# Antibody Fv variants against a Planococcus DUF1797 domain-containing protein

Target, the DUF1797 domain-containing protein from Planococcus: MKLESIRTFLSTLLEYRGVRITQTFNSEDGKTLIVQCEPSTGELVIREVSSGMAWEYKTLEEAAQFIDSYLHPETPKVNA

Starting Fv, numbered sequentially along each chain: VH: QITLKESGPTLVKPTQTLTLTCTFSGFLLSTSRGEVSWIRQPPGKALEWLASILTNGTKYYNPSLKSRLTVTKDTSKNQVVLTMTNMDPVDTATYYCARDDAEDGEYWGQGTLVTVSS VL: DIQMTQSPSSLSTSVGDRVTITCRASQDIFHFVAWYQQKPGKAPKLLIYDATKLESGVASRFSGSGSGTDFTFTISSLQPEDVATYFCQQYLNLPWTFGQGTKLEIK

Folding the sequences together gives this model.
Amino acid sequence: MKLESIRTFLSTLLEYRGVRITQTFNSEDGKTLIVQCEPSTGELVIREVSSGMAWEYKTLEEAAQFIDSYLHPETPKVNA
Amino acid sequence: QITLKESGPTLVKPTQTLTLTCTFSGFLLSTSRGEVSWIRQPPGKALEWLASILTNGTKYYNPSLKSRLTVTKDTSKNQVVLTMTNMDPVDTATYYCARDDAEDGEYWGQGTLVTVSS
Amino acid sequence: DIQMTQSPSSLSTSVGDRVTITCRASQDIFHFVAWYQQKPGKAPKLLIYDATKLESGVASRFSGSGSGTDFTFTISSLQPEDVATYFCQQYLNLPWTFGQGTKLEIK
Repeated sequence: MKLESIRTFLSTLLEYRGVRITQTFNSEDGKTLIVQCEPSTGELVIREVSSGMAWEYKTLEEAAQFIDSYLHPETPKVNA
Repeated sequence: QITLKESGPTLVKPTQTLTLTCTFSGFLLSTSRGEVSWIRQPPGKALEWLASILTNGTKYYNPSLKSRLTVTKDTSKNQVVLTMTNMDPVDTATYYCARDDAEDGEYWGQGTLVTVSS
Repeated sequence: DIQMTQSPSSLSTSVGDRVTITCRASQDIFHFVAWYQQKPGKAPKLLIYDATKLESGVASRFSGSGSGTDFTFTISSLQPEDVATYFCQQYLNLPWTFGQGTKLEIK
């Protein structure tokens, strides 16, 4: 999945916070991320299904970069 | 005061296409941020989620039924429409529309029973 | 798909009793569980969301607990108007799925 598509899905989650919707991302190595917006804080919560690990981000761009790097481990993470 | 009302045929023959309409009062699809869902309940059985549409037009479908379902919105009529093709007697159920929204909570229509028989 | 399995299938008890209904998810769904009440001939009504949070306007005798795969719905003191079928629902991943329901009756 391309980074711009990730941004589009996250933008929808943020705009529709308080609505109980989720977005799933599948990595090339078989891992699954599930992303929701916490309605009370507006934070993006990212969970890895098999491990139960979770990450929280306040901004769309931080969450998008994390998801992109996590799904494509050979892709360098760029911090501008 | 928000209300939802399902409308459409109550009897459908096998192979026909079902079209159901959910009409909203008390809010506008054009200016709100919400999710409208279609859920069905066969007599005596669990609820089954069918499809959802966000007010920005984003759509979600139950993967097991996706080839048979279309959900659309008509903002000029303040309606959401579900179309389900190739109906079968196993599709006999009460069909509900429901709305969830960031500010107003969750509302359901009263449901409409659709019977599929010869 | 994530399967939601409720227990018991039916329950008959007395006014004033504590009622407990459980729901088990086929995988870790964290806290993404809702509980619904459905009276005969009516649409479901949301009672609990995010496993523990009470929906606005819902009586405080209703509560939810649990996380991960095991969830509990409780009525602290059963009232006559609580006769209904109760469902759990997960909203972690599509398709959103419901438990088969627990029919609650008063003896």

None of these binders was made or assayed; all structures and binding effects are predictions.

1. VL F32R scored below the starting design, which remained the incumbent. The CDR-L1 phenylalanine had rested against target Q36 and R47, whereas the arginine variant could not be placed reliably. A positive charge beside target R47 may have been unfavorable.

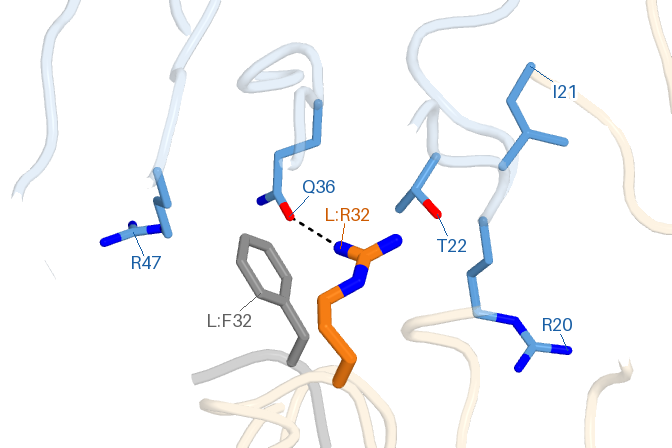
VL F32R near target Q36 and R47, with the old side chain in gray, the new one in orange and target residues in blue. These views use one predicted model apiece and draw its polar contacts as dashes; the discussion ignores those that don't recur across predictions.

2. VH A102Y was predicted to be harmful. This CDR-H3 alanine lay against target G18, where the lack of a side chain allows a close approach. The variant's pose was uncertain, but tyrosine was plausibly too large for that space.

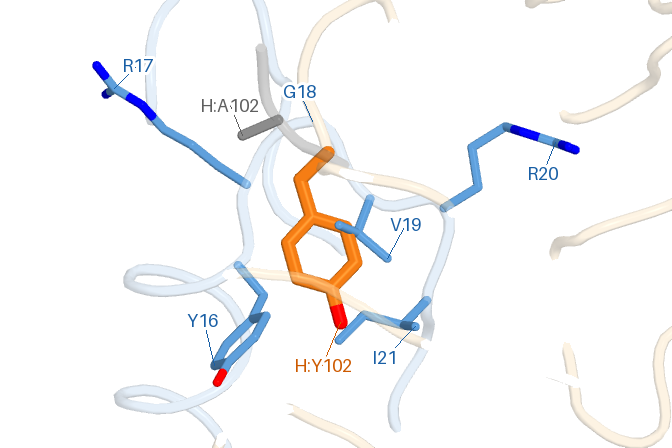
VH A102Y laid onto the earlier design's pose, with target R17, G18 and V19.

3. VH R33D reduced predicted binding. In CDR-H1, the arginine had contacted target E15 and Y16 on a helix and formed a salt bridge with the glutamate. No dependable pose emerged with aspartate, which would be expected to turn that attraction into repulsion.

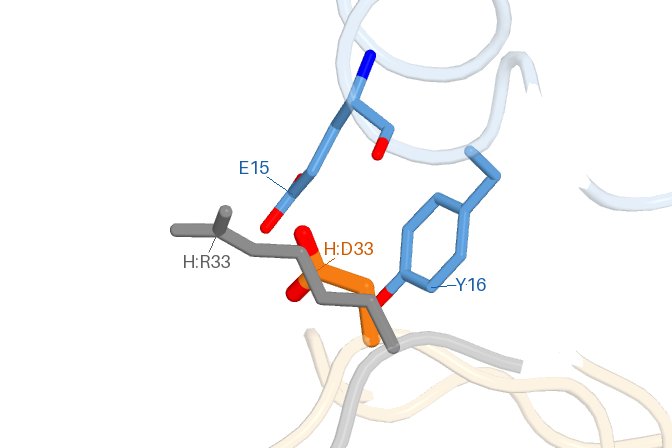
VH R33D beside target E15 and Y16.

4. VL F32T left predicted binding about unchanged and was not kept. Threonine only grazed target Q36 and gave up the ring's contact with target R47, suggesting that this aromatic packing was dispensable in the starting design.

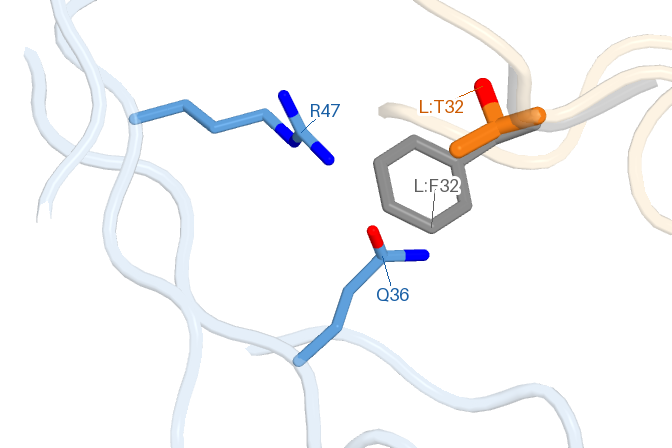
VL F32T with target Q36 and R47.

5. VL F32V scored about level with the incumbent, which stayed. The model gave no clear placement to compare with the phenylalanine's contacts at target Q36 and R47. Like threonine, valine is small, uncharged and branched, and it was tolerated where arginine was not.

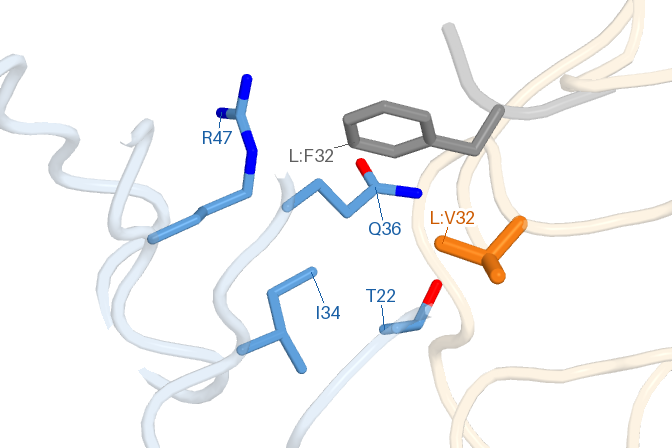
VL F32V among target T22, I34, Q36 and R47.

6. VH N56W came out behind in the prediction. The CDR-H2 asparagine had nestled against target Y16 and shared a backbone hydrogen bond with it. The variant had no trustworthy pose, though a bulky indole could have crowded this close contact.

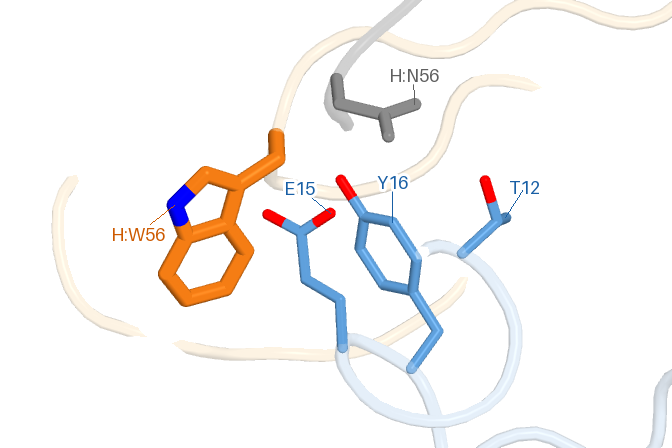
VH N56W near target T12, E15 and Y16.

7. VL L92I was predicted to be harmless, but did not displace the incumbent. At this CDR-L3 position, both isomers touched target I34 and made a backbone hydrogen bond to target T22, consistent with their similar ranking.

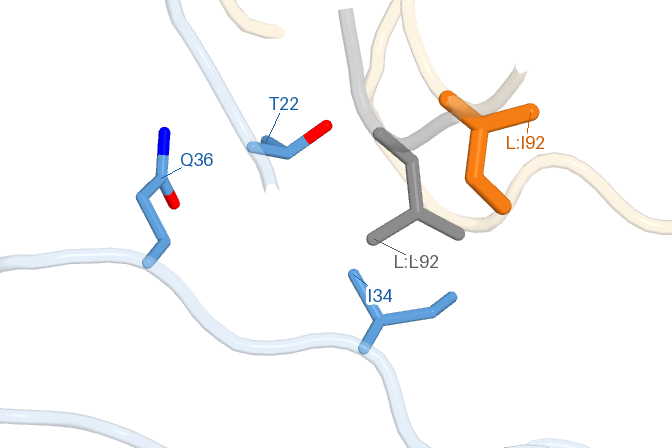
VL L92I with target T22, I34 and Q36.

8. VL L92A scored above the starting design and became the incumbent. In place of leucine's packing and hydrogen bond, alanine only brushed target T22, T24 and I34. Elsewhere, VH D100 gained contact with target V19 and VL F30 with target V49, while VL N93 lost contact with target I34. The smaller side chain may have let the surrounding loops settle more favorably.

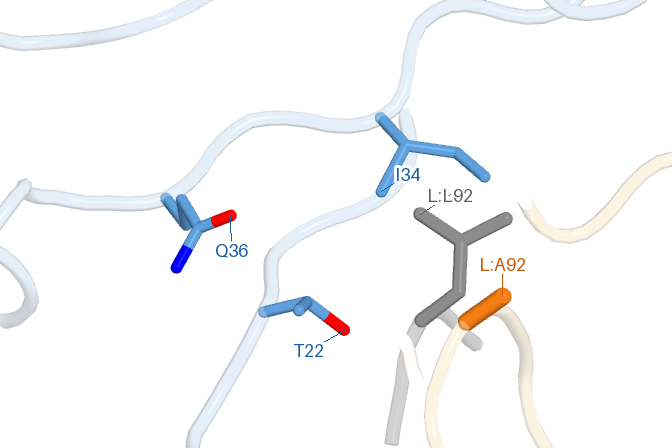
VL L92A beside target T22, I34 and Q36.

9. VH G34V improved predicted binding and was carried forward. The CDR-H1 glycine had made glancing contact with target Y16 and V19, and valine skimmed only the tyrosine. The gains lay nearby: VH R33 recovered its salt bridge with target E15, and VH T55 added a backbone hydrogen bond to target Y16. Replacing a flexible glycine may have steadied these loops.

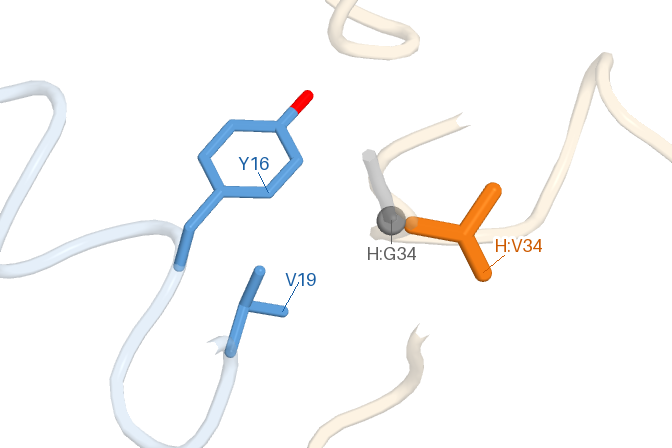
VH G34V with target Y16 and V19.

10. VL F32H scored below the incumbent. By now the phenylalanine lay against target T22, I34 and Q36. Histidine lost the isoleucine contact, and neighboring VL F30 parted from target V49 and G52. The more polar ring was perhaps a poorer partner for this partly hydrophobic surface.

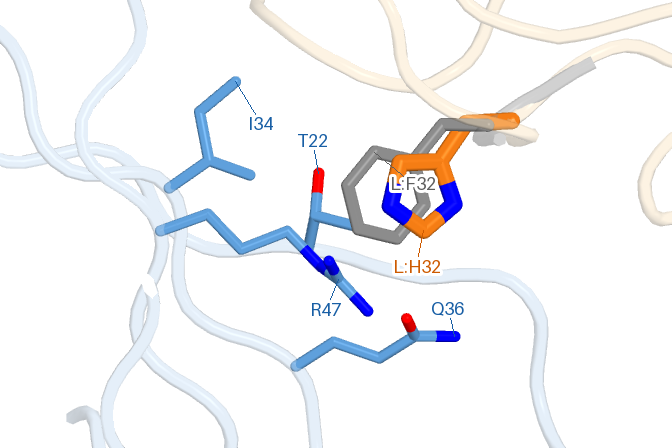
VL F32H among target T22, I34, Q36 and R47.

11. VH N56P came out far behind in the prediction. The incumbent's asparagine hydrogen-bonded to target E15, in addition to its packing and backbone hydrogen bond with target Y16. Proline lacks both a polar side chain and a backbone NH, and it restricts loop shape. Any of these could have mattered, since the variant's binding geometry remained unresolved.

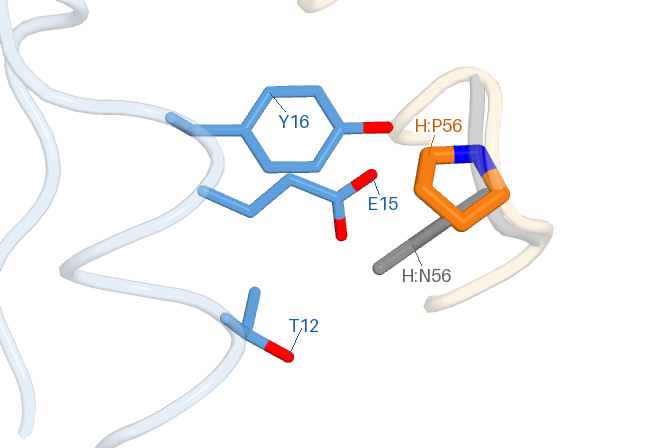
VH N56P laid onto the earlier design's pose, with target T12, E15 and Y16.

12. With VL Y91Q, predicted binding was reduced. Glutamine preserved this CDR-L3 residue's backbone hydrogen bond to target T22, but not its packing against target R20. The salt bridge from VH E106 to that arginine also disappeared, so the ring may have helped hold it in position.

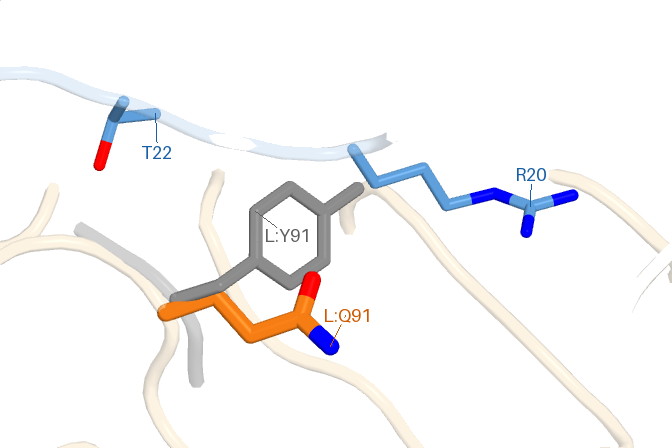
VL Y91Q beside target R20 and T22.

13. VH L28S made little difference to predicted binding and was not retained. Neither leucine nor serine at this CDR-H1 position touched the target consistently, which probably explains the tolerance.

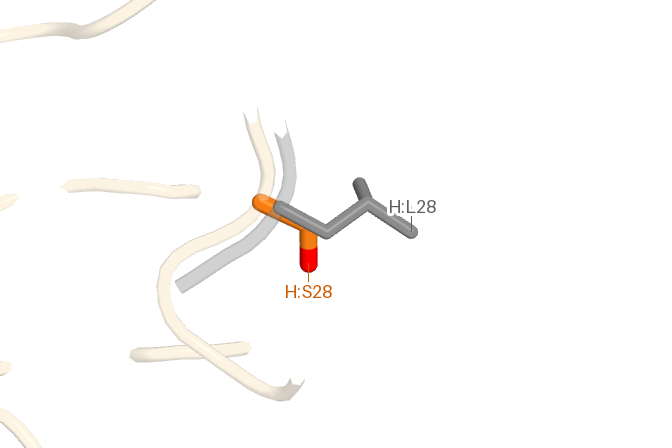
VH L28S, with no target residue close enough to be drawn.

14. VH E35L was predicted to be helpful, and the variant became the incumbent. The CDR-H1 glutamate had scarcely reached target V19, R20 and I21, whereas leucine packed against the valine and isoleucine. Despite the nearby arginine, this spot appeared to suit a hydrophobic side chain, which also avoids the cost of taking a carboxylate out of water.

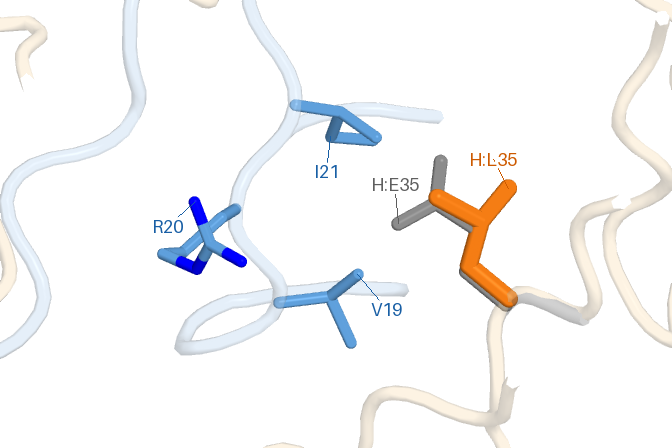
VH E35L with target V19, R20 and I21.

15. The mutation VL Y91F was predicted to be harmful. The ring still lay against target R20, but the backbone hydrogen bond moved from target T22 to Q36, and VL F30 lost contact with target G52. This suggested a shifted pose, although the contacts did not show why removing the hydroxyl would cause one.

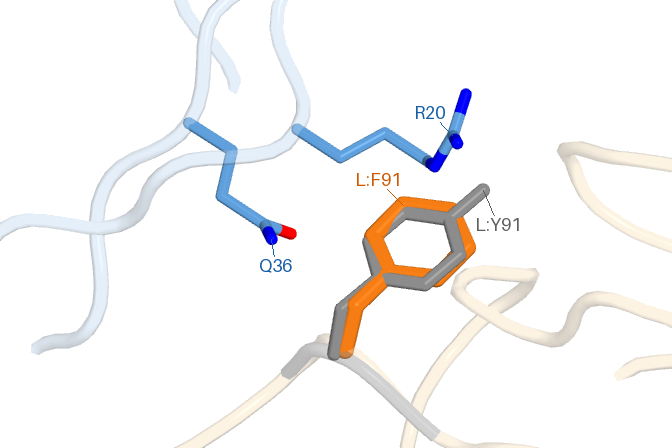
VL Y91F near target R20 and Q36, with the old binder laid onto the new pose.

16. VL N93I came out ahead in the prediction and was kept. The CDR-L3 asparagine had touched and hydrogen-bonded to target T24; isoleucine instead packed against target I34 on a strand. Pairing two hydrophobic side chains apparently outweighed losing both that bond and the contact between VH L35 and target V19.

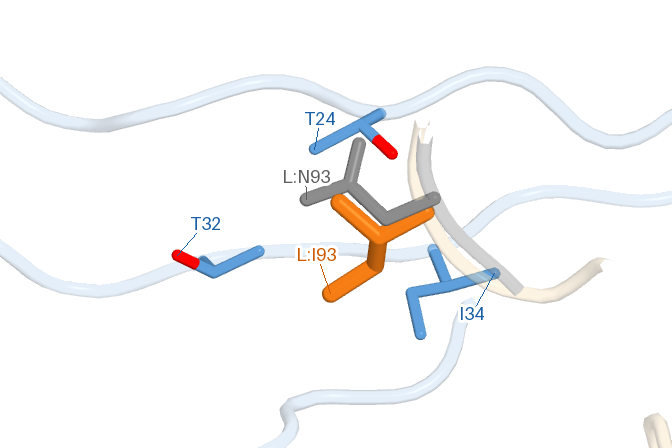
VL N93I with target T24, T32 and I34.

17. VH T58V scored about the same as the incumbent and was not adopted. Both of these similarly shaped residues sat in CDR-H2 at the edge of contact with target T12. VH L35 regained its contact with target V19, without a clear predicted benefit.

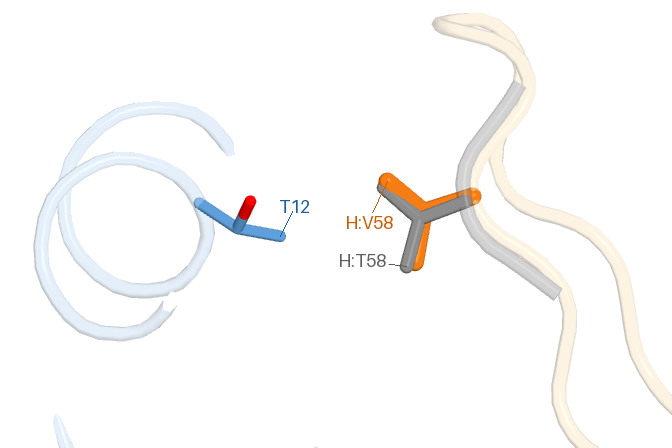
VH T58V near target T12.

The best design overall combined VH G34V and E35L with VL L92A and N93I. It scored far above the start, and its interface was modelled with confidence.

Final Fv: VH: QITLKESGPTLVKPTQTLTLTCTFSGFLLSTSRVLVSWIRQPPGKALEWLASILTNGTKYYNPSLKSRLTVTKDTSKNQVVLTMTNMDPVDTATYYCARDDAEDGEYWGQGTLVTVSS VL: DIQMTQSPSSLSTSVGDRVTITCRASQDIFHFVAWYQQKPGKAPKLLIYDATKLESGVASRFSGSGSGTDFTFTISSLQPEDVATYFCQQYAILPWTFGQGTKLEIK

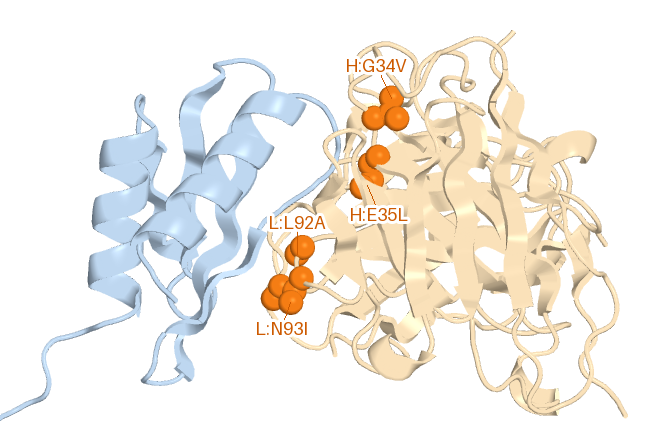
The whole final complex, with the target in pale blue, the binder in pale orange and side chains that differ from the start as orange spheres.

The predictions favored a binder that engaged three neighboring parts of the target. At the helix, target E15 and Y16 were met by VH R33 and N56, with VH L54 and T55 adding contacts to the tyrosine. The preferred side chains were a long, positive one at VH 33 and a compact hydrogen-bonding one at VH 56, supported by valine rather than glycine at VH 34.

In the following target loop, R20 formed salt bridges with VH D100 and E106 and lay against VL Y49 and Y91. Of these four, only VL 91 was varied, and tyrosine outranked both glutamine and phenylalanine. Beside this charged center, the predictions favored a small VH A102 against target G18 and a hydrophobic VH L35 against target I21.

Around the target's strands, VL F30, F32 and I93 gathered on target I34, while VL Y91 and A92 made backbone hydrogen bonds to nearby target T22. A small side chain was favored at VL 92 and a hydrophobic one at VL 93. VL 32 accepted threonine or valine, at least in the starting design. The predictions argued against arginine or histidine at VL 32, aspartate at VH 33, tyrosine at VH 102, and tryptophan or, above all, proline at VH 56.